Designing a minibinder against a GntR family regulator

A phenylalanine sat on a helix in the target site, in company with an isoleucine, an alanine and several arginines. It belonged to a GntR family transcriptional regulator from Chloroflexota, and the binder facing it was a miniprotein of 69 residues. All structures and binding effects here were predicted by computer, and none was measured.

The target sequence: MQIKLDFRSKMPIYVQIIDQIKHLIASGVLEPDVQLPTIREMAADLDVNFTTVARAYRLLDEEGLISTQHGRGTYILPLPVDQTASEFRRDDLERLTRYFLNETARLGYGPEEVAEIVKDTLYLWETEGTPPAEHAD

The starting binder: SEFKRLMDYLFYLGEAYEKGQLSEEQALKAIEEWERALDGSDLSPDEKEKLRDMAEAFRSQVEKKMRAR

At the start, the binder's first helix lay against target Phe50, Thr51, Ala54 and Arg58. Its third helix ran from target His70 and Thr68 past Ile39 and Arg40 to Phe50. A script made each candidate by applying two changes to the parent sequence, the best design so far, and changes were carried forward only when predicted binding improved.

The first candidate, Phe3→Met with Glu18→Lys, was expected to bind far more weakly than the parent sequence. In the first helix, Phe3 had rested against target Arg58, whereas methionine found no lasting partner. Lys18 still touched target Asn49, but its positive charge may have suited this arginine-rich site poorly.

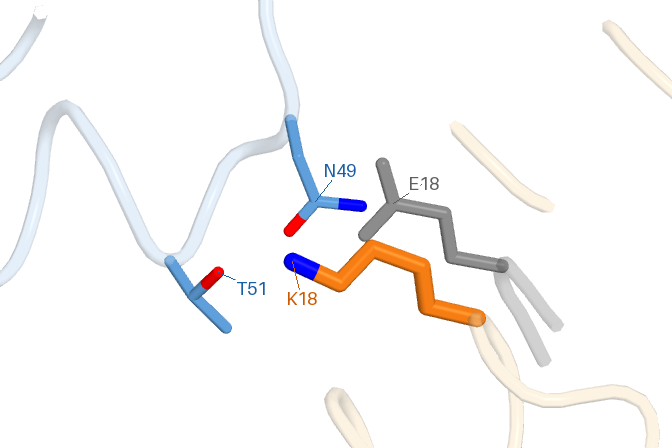
Glu18→Lys beside target Asn49 and Thr51, with the old side chain in gray, the new one in orange and target residues in blue. Throughout, dashed lines are the polar contacts of just the one model drawn; the discussion ignores those that don't recur across predictions.

When Ala57→Val and Phe58→Arg were introduced into the third helix, predicted binding was greatly weakened. Ala57 had nestled against target Ile39, Arg40 and Phe50, and binder Phe58 had met that same phenylalanine. No reliable complex emerged, perhaps because the pair brought bulk and charge to a snug, oily patch.

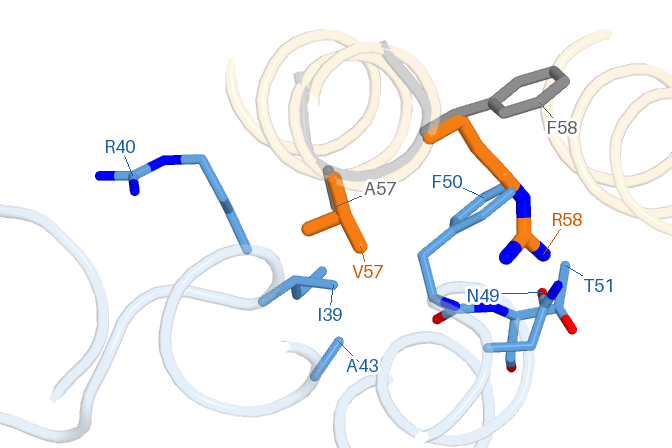
Ala57→Val and Phe58→Arg, laid onto the parent's pose near target Ile39, Arg40 and Phe50.

Asp53→Gln with Phe58→Ile was computed to be far weaker than the parent sequence. Asp53, in the third helix, had only grazed target Ile39, Thr68 and Thr74. The candidate's placement was uncertain, but branched isoleucine may have been a poor substitute for a flat ring against target Phe50.

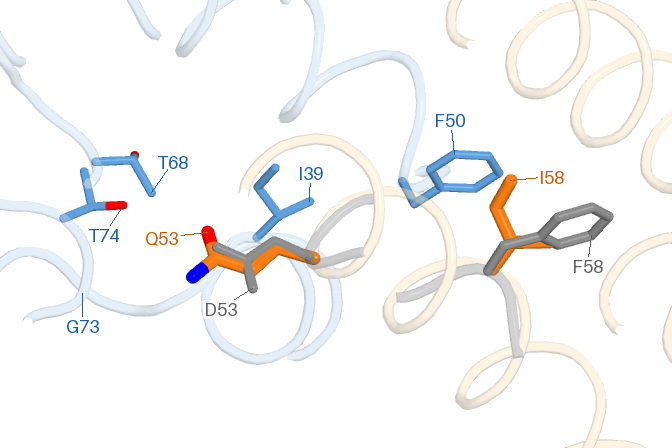
Asp53→Gln and Phe58→Ile, laid onto the parent's pose near target Ile39, Phe50 and Thr68.

With Leu10→Met and Ala57→Lys in the binder, predicted affinity fell steeply. Leu10 had reached target Phe50 from the first helix, and the candidate had no dependable binding position. Methionine preserved the oily character, so the long, charged lysine in alanine's small space seemed the likelier cause.

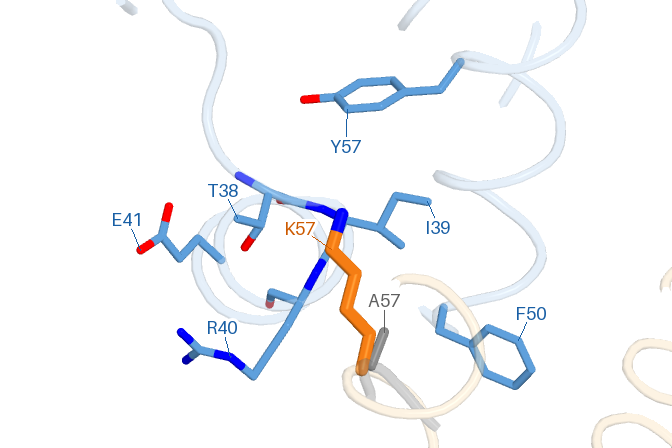
Ala57→Lys, laid onto the parent's pose near target Ile39, Arg40 and Phe50.

Against the parent sequence, Glu18→Gln with Ala57→Ile lost heavily on predicted binding. Glu18 had touched target Asn49, but the new contacts could not be established. Another larger residue at binder position 57 suggested crowding, although that change was never tested alone.

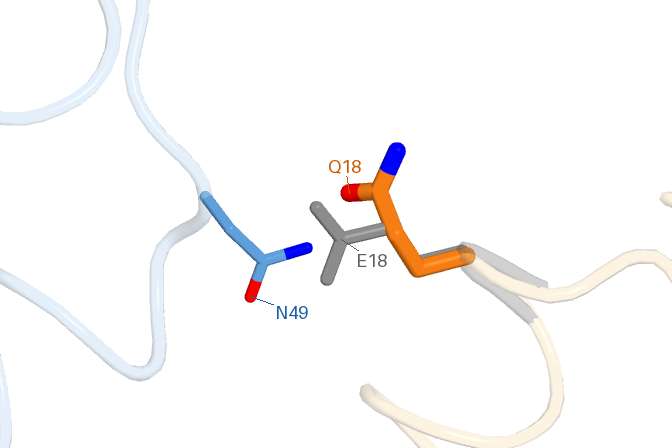
Glu18→Gln, laid onto the parent's pose beside target Asn49.

The Glu47→Gln and Gln61→Ala candidate was expected to bind much less tightly. In the third helix, Glu47 had no regular partner, while Gln61 had hydrogen-bonded to the backbone of target Val48 and Phe50. Alanine's side chain could make no such bonds, which may explain why no convincing complex formed.

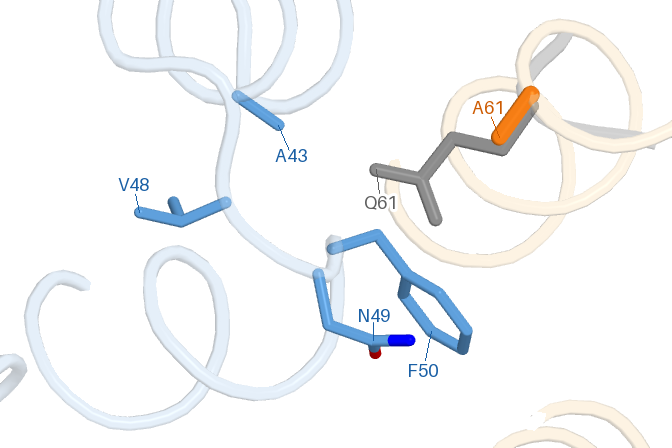
Gln61→Ala, laid onto the parent's pose near target Val48, Asn49 and Phe50.

When Glu15→His and Lys50→Phe were introduced, predicted binding improved. His15 gave the first helix a new contact with target Thr51. In the third helix, position 50 gave up a salt bridge to target Asp61, kept Thr68 and reached Ile39, suggesting that covering nonpolar surface was worth more than the charge pair. Both changes entered the parent sequence.

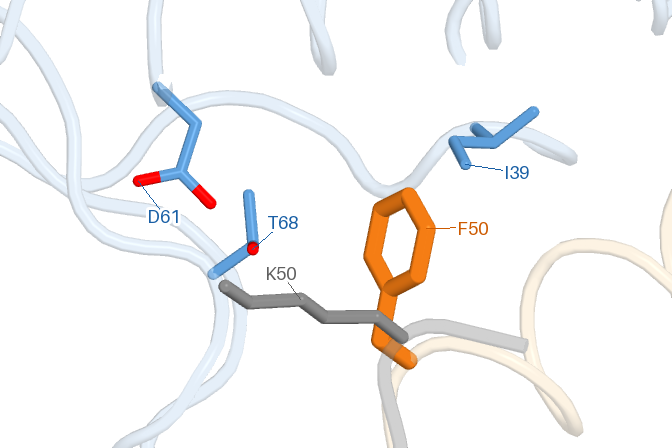
Lys50→Phe among target Ile39, Asp61 and Thr68.

Met7→Tyr with Glu49→Asp was computed to be stronger than this new parent sequence. Tyr7 kept methionine's contact with target Arg58 and added a hydrogen bond to the backbone of target Ala54, while the shorter Asp49 let go of target Gly71. Binder Asp8 also gained a salt bridge to Arg58. The new polar contacts may have outweighed the losses, and both changes were kept.

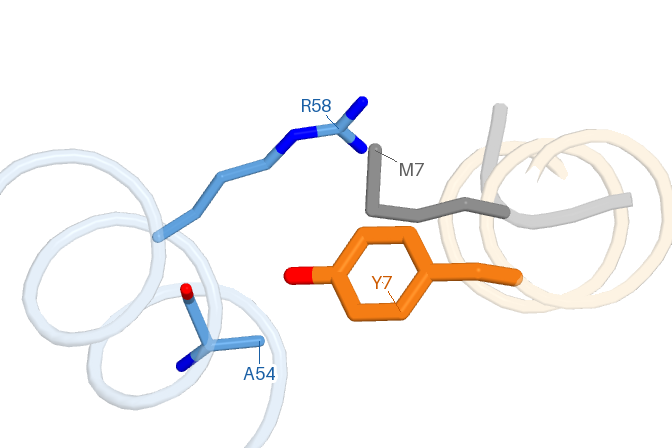
Met7→Tyr beside target Ala54 and Arg58.

With Leu10→Arg and Ala57→Met in the binder, predicted affinity dropped sharply. Leu10 had by now only brushed target Phe50, while Ala57 sat against it and Arg40. The candidate could not be placed reliably, again consistent with too much bulk or charge beside the target's ring.

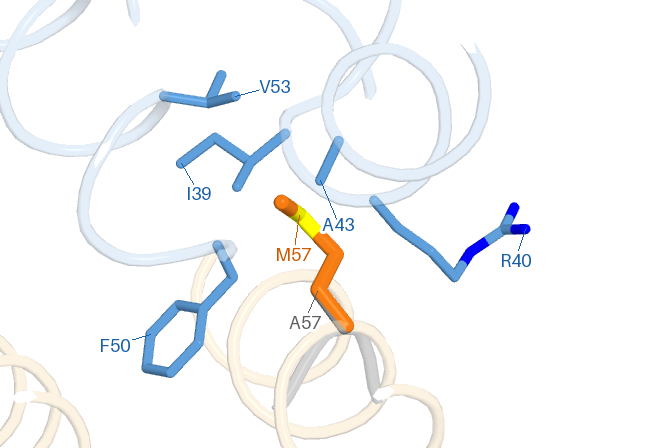
Ala57→Met, laid onto the parent's pose near target Ile39, Arg40 and Phe50.

Against the parent sequence, Asp8→His with Glu56→Lys lost by a wide predicted margin. His8 gave up the salt bridge to target Arg58, and binder position 56 remained at the fringe of target Arg40 with its charge reversed. Removing two acids near arginines probably reduced electrostatic attraction.

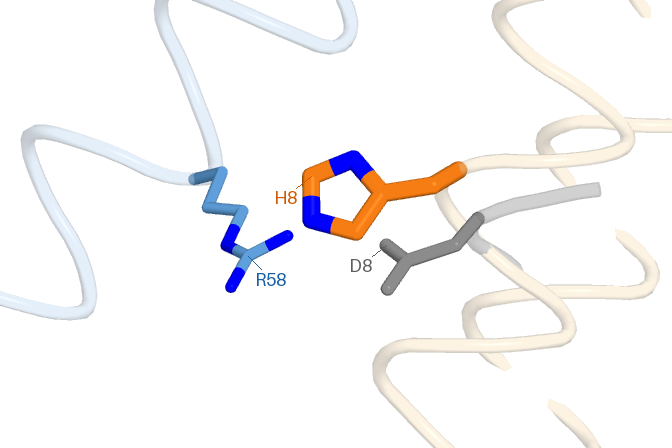
Asp8→His beside target Arg58.

The Met54→Ala and Phe58→Gln candidate was expected to bind far more weakly. Both original third-helix residues had pressed against target Phe50, with Met54 also reaching target Ile39. No trustworthy arrangement was found, plausibly because one smaller and one polar side chain left that patch poorly covered.

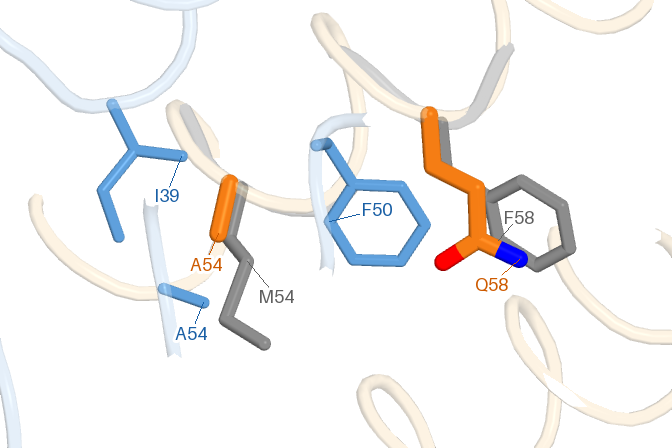
Met54→Ala and Phe58→Gln, laid onto the parent's pose near target Ile39, Phe50 and Ala54.

When Phe11→Leu and His15→Glu were introduced into the first helix, predicted binding was essentially unchanged. Leucine kept the contact with target Thr51 but lost Ala54 and Arg55, while binder Glu15 still touched Thr51 and formed a salt bridge with Arg55. Gains and losses may have cancelled, and the parent sequence stood.

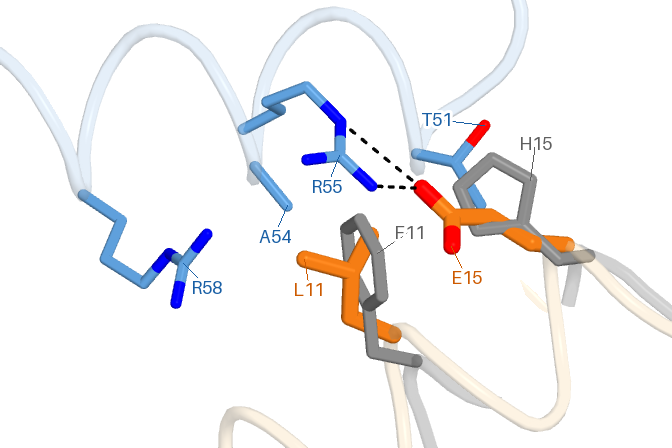
Phe11→Leu and His15→Glu near target Thr51, Ala54 and Arg55.

Phe11→Met with Ser60→Asp came out stronger than the parent sequence in the prediction. Met11, like leucine, retained only target Thr51. Ser60, late in the third helix, had lacked a stable partner, whereas aspartate formed a salt bridge with target Arg40. That bridge was a plausible source of the gain, though neither change was tested alone, and both were carried forward.

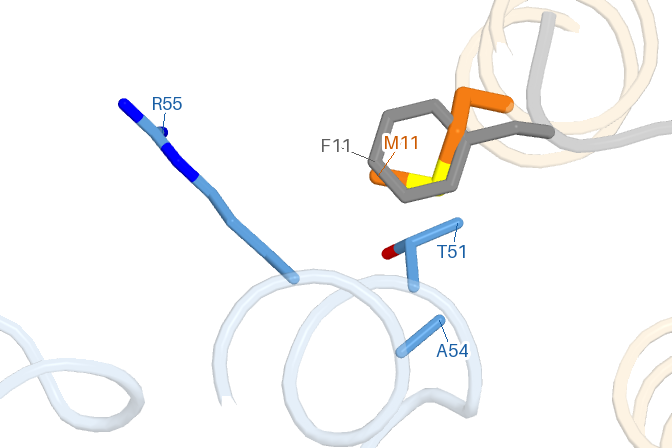
Phe11→Met near target Thr51, Ala54 and Arg55.

With Phe50→Gln and Gln61→Glu in the binder, predicted affinity fell. The binder's Phe50 had spanned target Ile39, Tyr57, Arg58 and Thr68, of which glutamine kept only Thr68. Glu61 lost the hydrogen bond to the backbone of target Val48, presumably because it lacked glutamine's donor group.

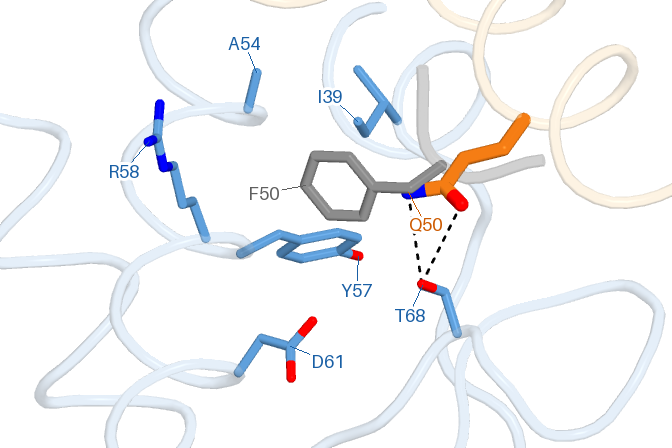
Binder Phe50→Gln among target Ile39, Tyr57, Arg58 and Thr68.

Against the parent sequence, Tyr7→Phe with Phe50→Lys lost on predicted binding. Phe7 still lay against target Arg58 and also touched Ala54. Lys50 restored the salt bridge to target Asp61 but kept only Thr68 of the ring's partners, strengthening the inference that binder position 50 benefited from broad nonpolar contact.

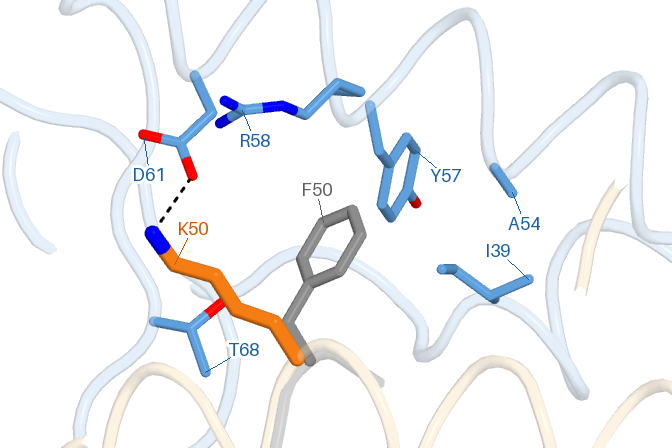
Binder Phe50→Lys among target Ile39, Tyr57, Asp61 and Thr68.

The Tyr7→Pro and Gln61→Gly candidate was expected to bind much more weakly. Proline hardly reached target Arg58, on which tyrosine had rested, and glycine lost glutamine's hold on target Val48, Asn49 and Phe50. Both replacements may also have destabilized their helices.

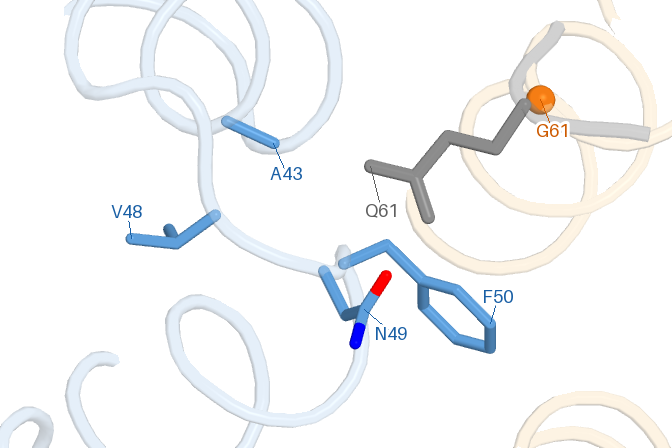
Gln61→Gly near target Val48, Asn49 and Phe50.

When Asp46→Glu and Phe58→Met were introduced, predicted binding was weakened. Early in the third helix, Asp46 had touched target Thr68 and Gln69 and hydrogen-bonded to the backbone of His70. The longer glutamate lay against target His70 and Gly71 without that bond. Met58 still met target Phe50, so the flexible chain may have partly replaced the ring.

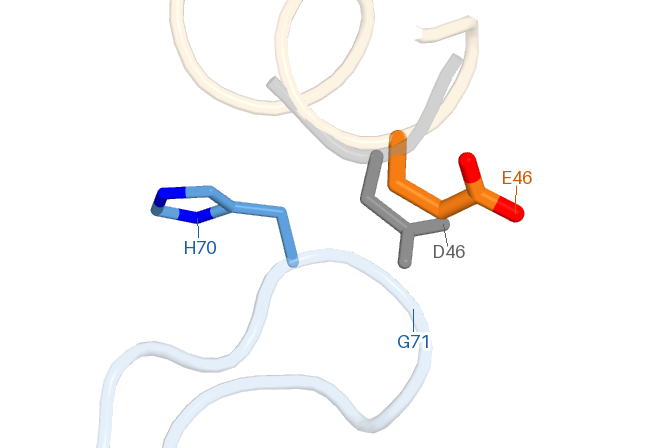
Asp46→Glu near target His70 and Gly71, with the old binder laid onto the new pose.

Phe3→Asp with Asp60→Glu was computed to be about equivalent to the parent sequence. Asp3 replaced the ring's contact with target Arg58 by a salt bridge, and Glu60 preserved the bridge to target Arg40. The flexible arginines apparently accommodated either partner, and neither change was kept.

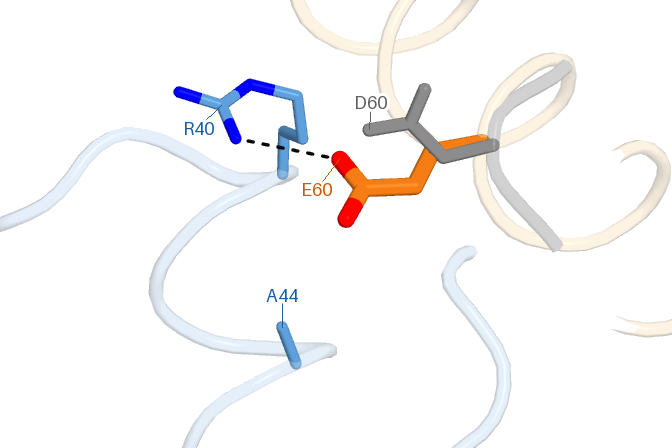
Asp60→Glu near target Arg40 and Ala44.

With Glu18→Lys and Asp53→Leu in the binder, predicted affinity fell dramatically. Glu18 had only skimmed target Asn49, but Asp53 had come to hydrogen-bond with the backbone of target Ile39 and Arg40. Leucine's side chain could not accept those bonds, one possible reason that no clear binding arrangement emerged.

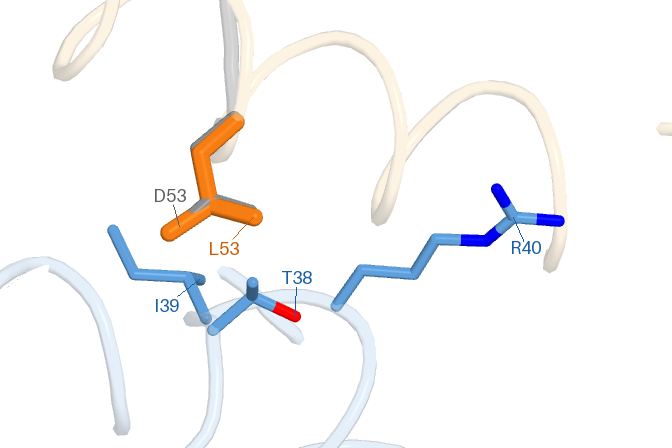
Asp53→Leu, laid onto the parent's pose near target Thr38, Ile39 and Arg40.

The best design carried Met7→Tyr, Phe11→Met, Glu15→His, Glu49→Asp, Lys50→Phe and Ser60→Asp. It was predicted to bind far better than the starting binder, with a confidently modelled interface.

Its sequence: SEFKRLYDYLMYLGHAYEKGQLSEEQALKAIEEWERALDGSDLSPDEKDFLRDMAEAFRDQVEKKMRAR

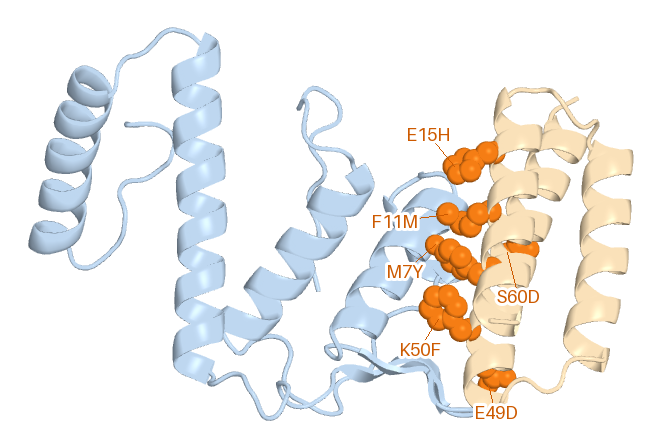
The whole final complex, with the target in pale blue, the binder in pale orange and side chains that differ from the start as orange spheres.

The predictions favored a binder whose third helix covered target Ile39 and Phe50 with nonpolar side chains: phenylalanines at binder positions 50 and 58, methionine at 54 and a small alanine at 57. Around these, binder Asp46, Asp49, Asp53 and Gln61 hydrogen-bonded to the target backbone, and an acid of either length at 60 paired with target Arg40. The first helix appeared more tolerant, with an aromatic ring at 7 against target Arg58 and several acceptable residues at 11 and 15 against target Thr51.

Because changes came in pairs, these preferences remained inferences. The predictions argued against enlarging binder Ala57, putting polar residues at 50 or 58, removing the hydrogen-bonding groups at 53 and 61, placing proline or glycine within the helices, and adding positive charge opposite this arginine-rich surface.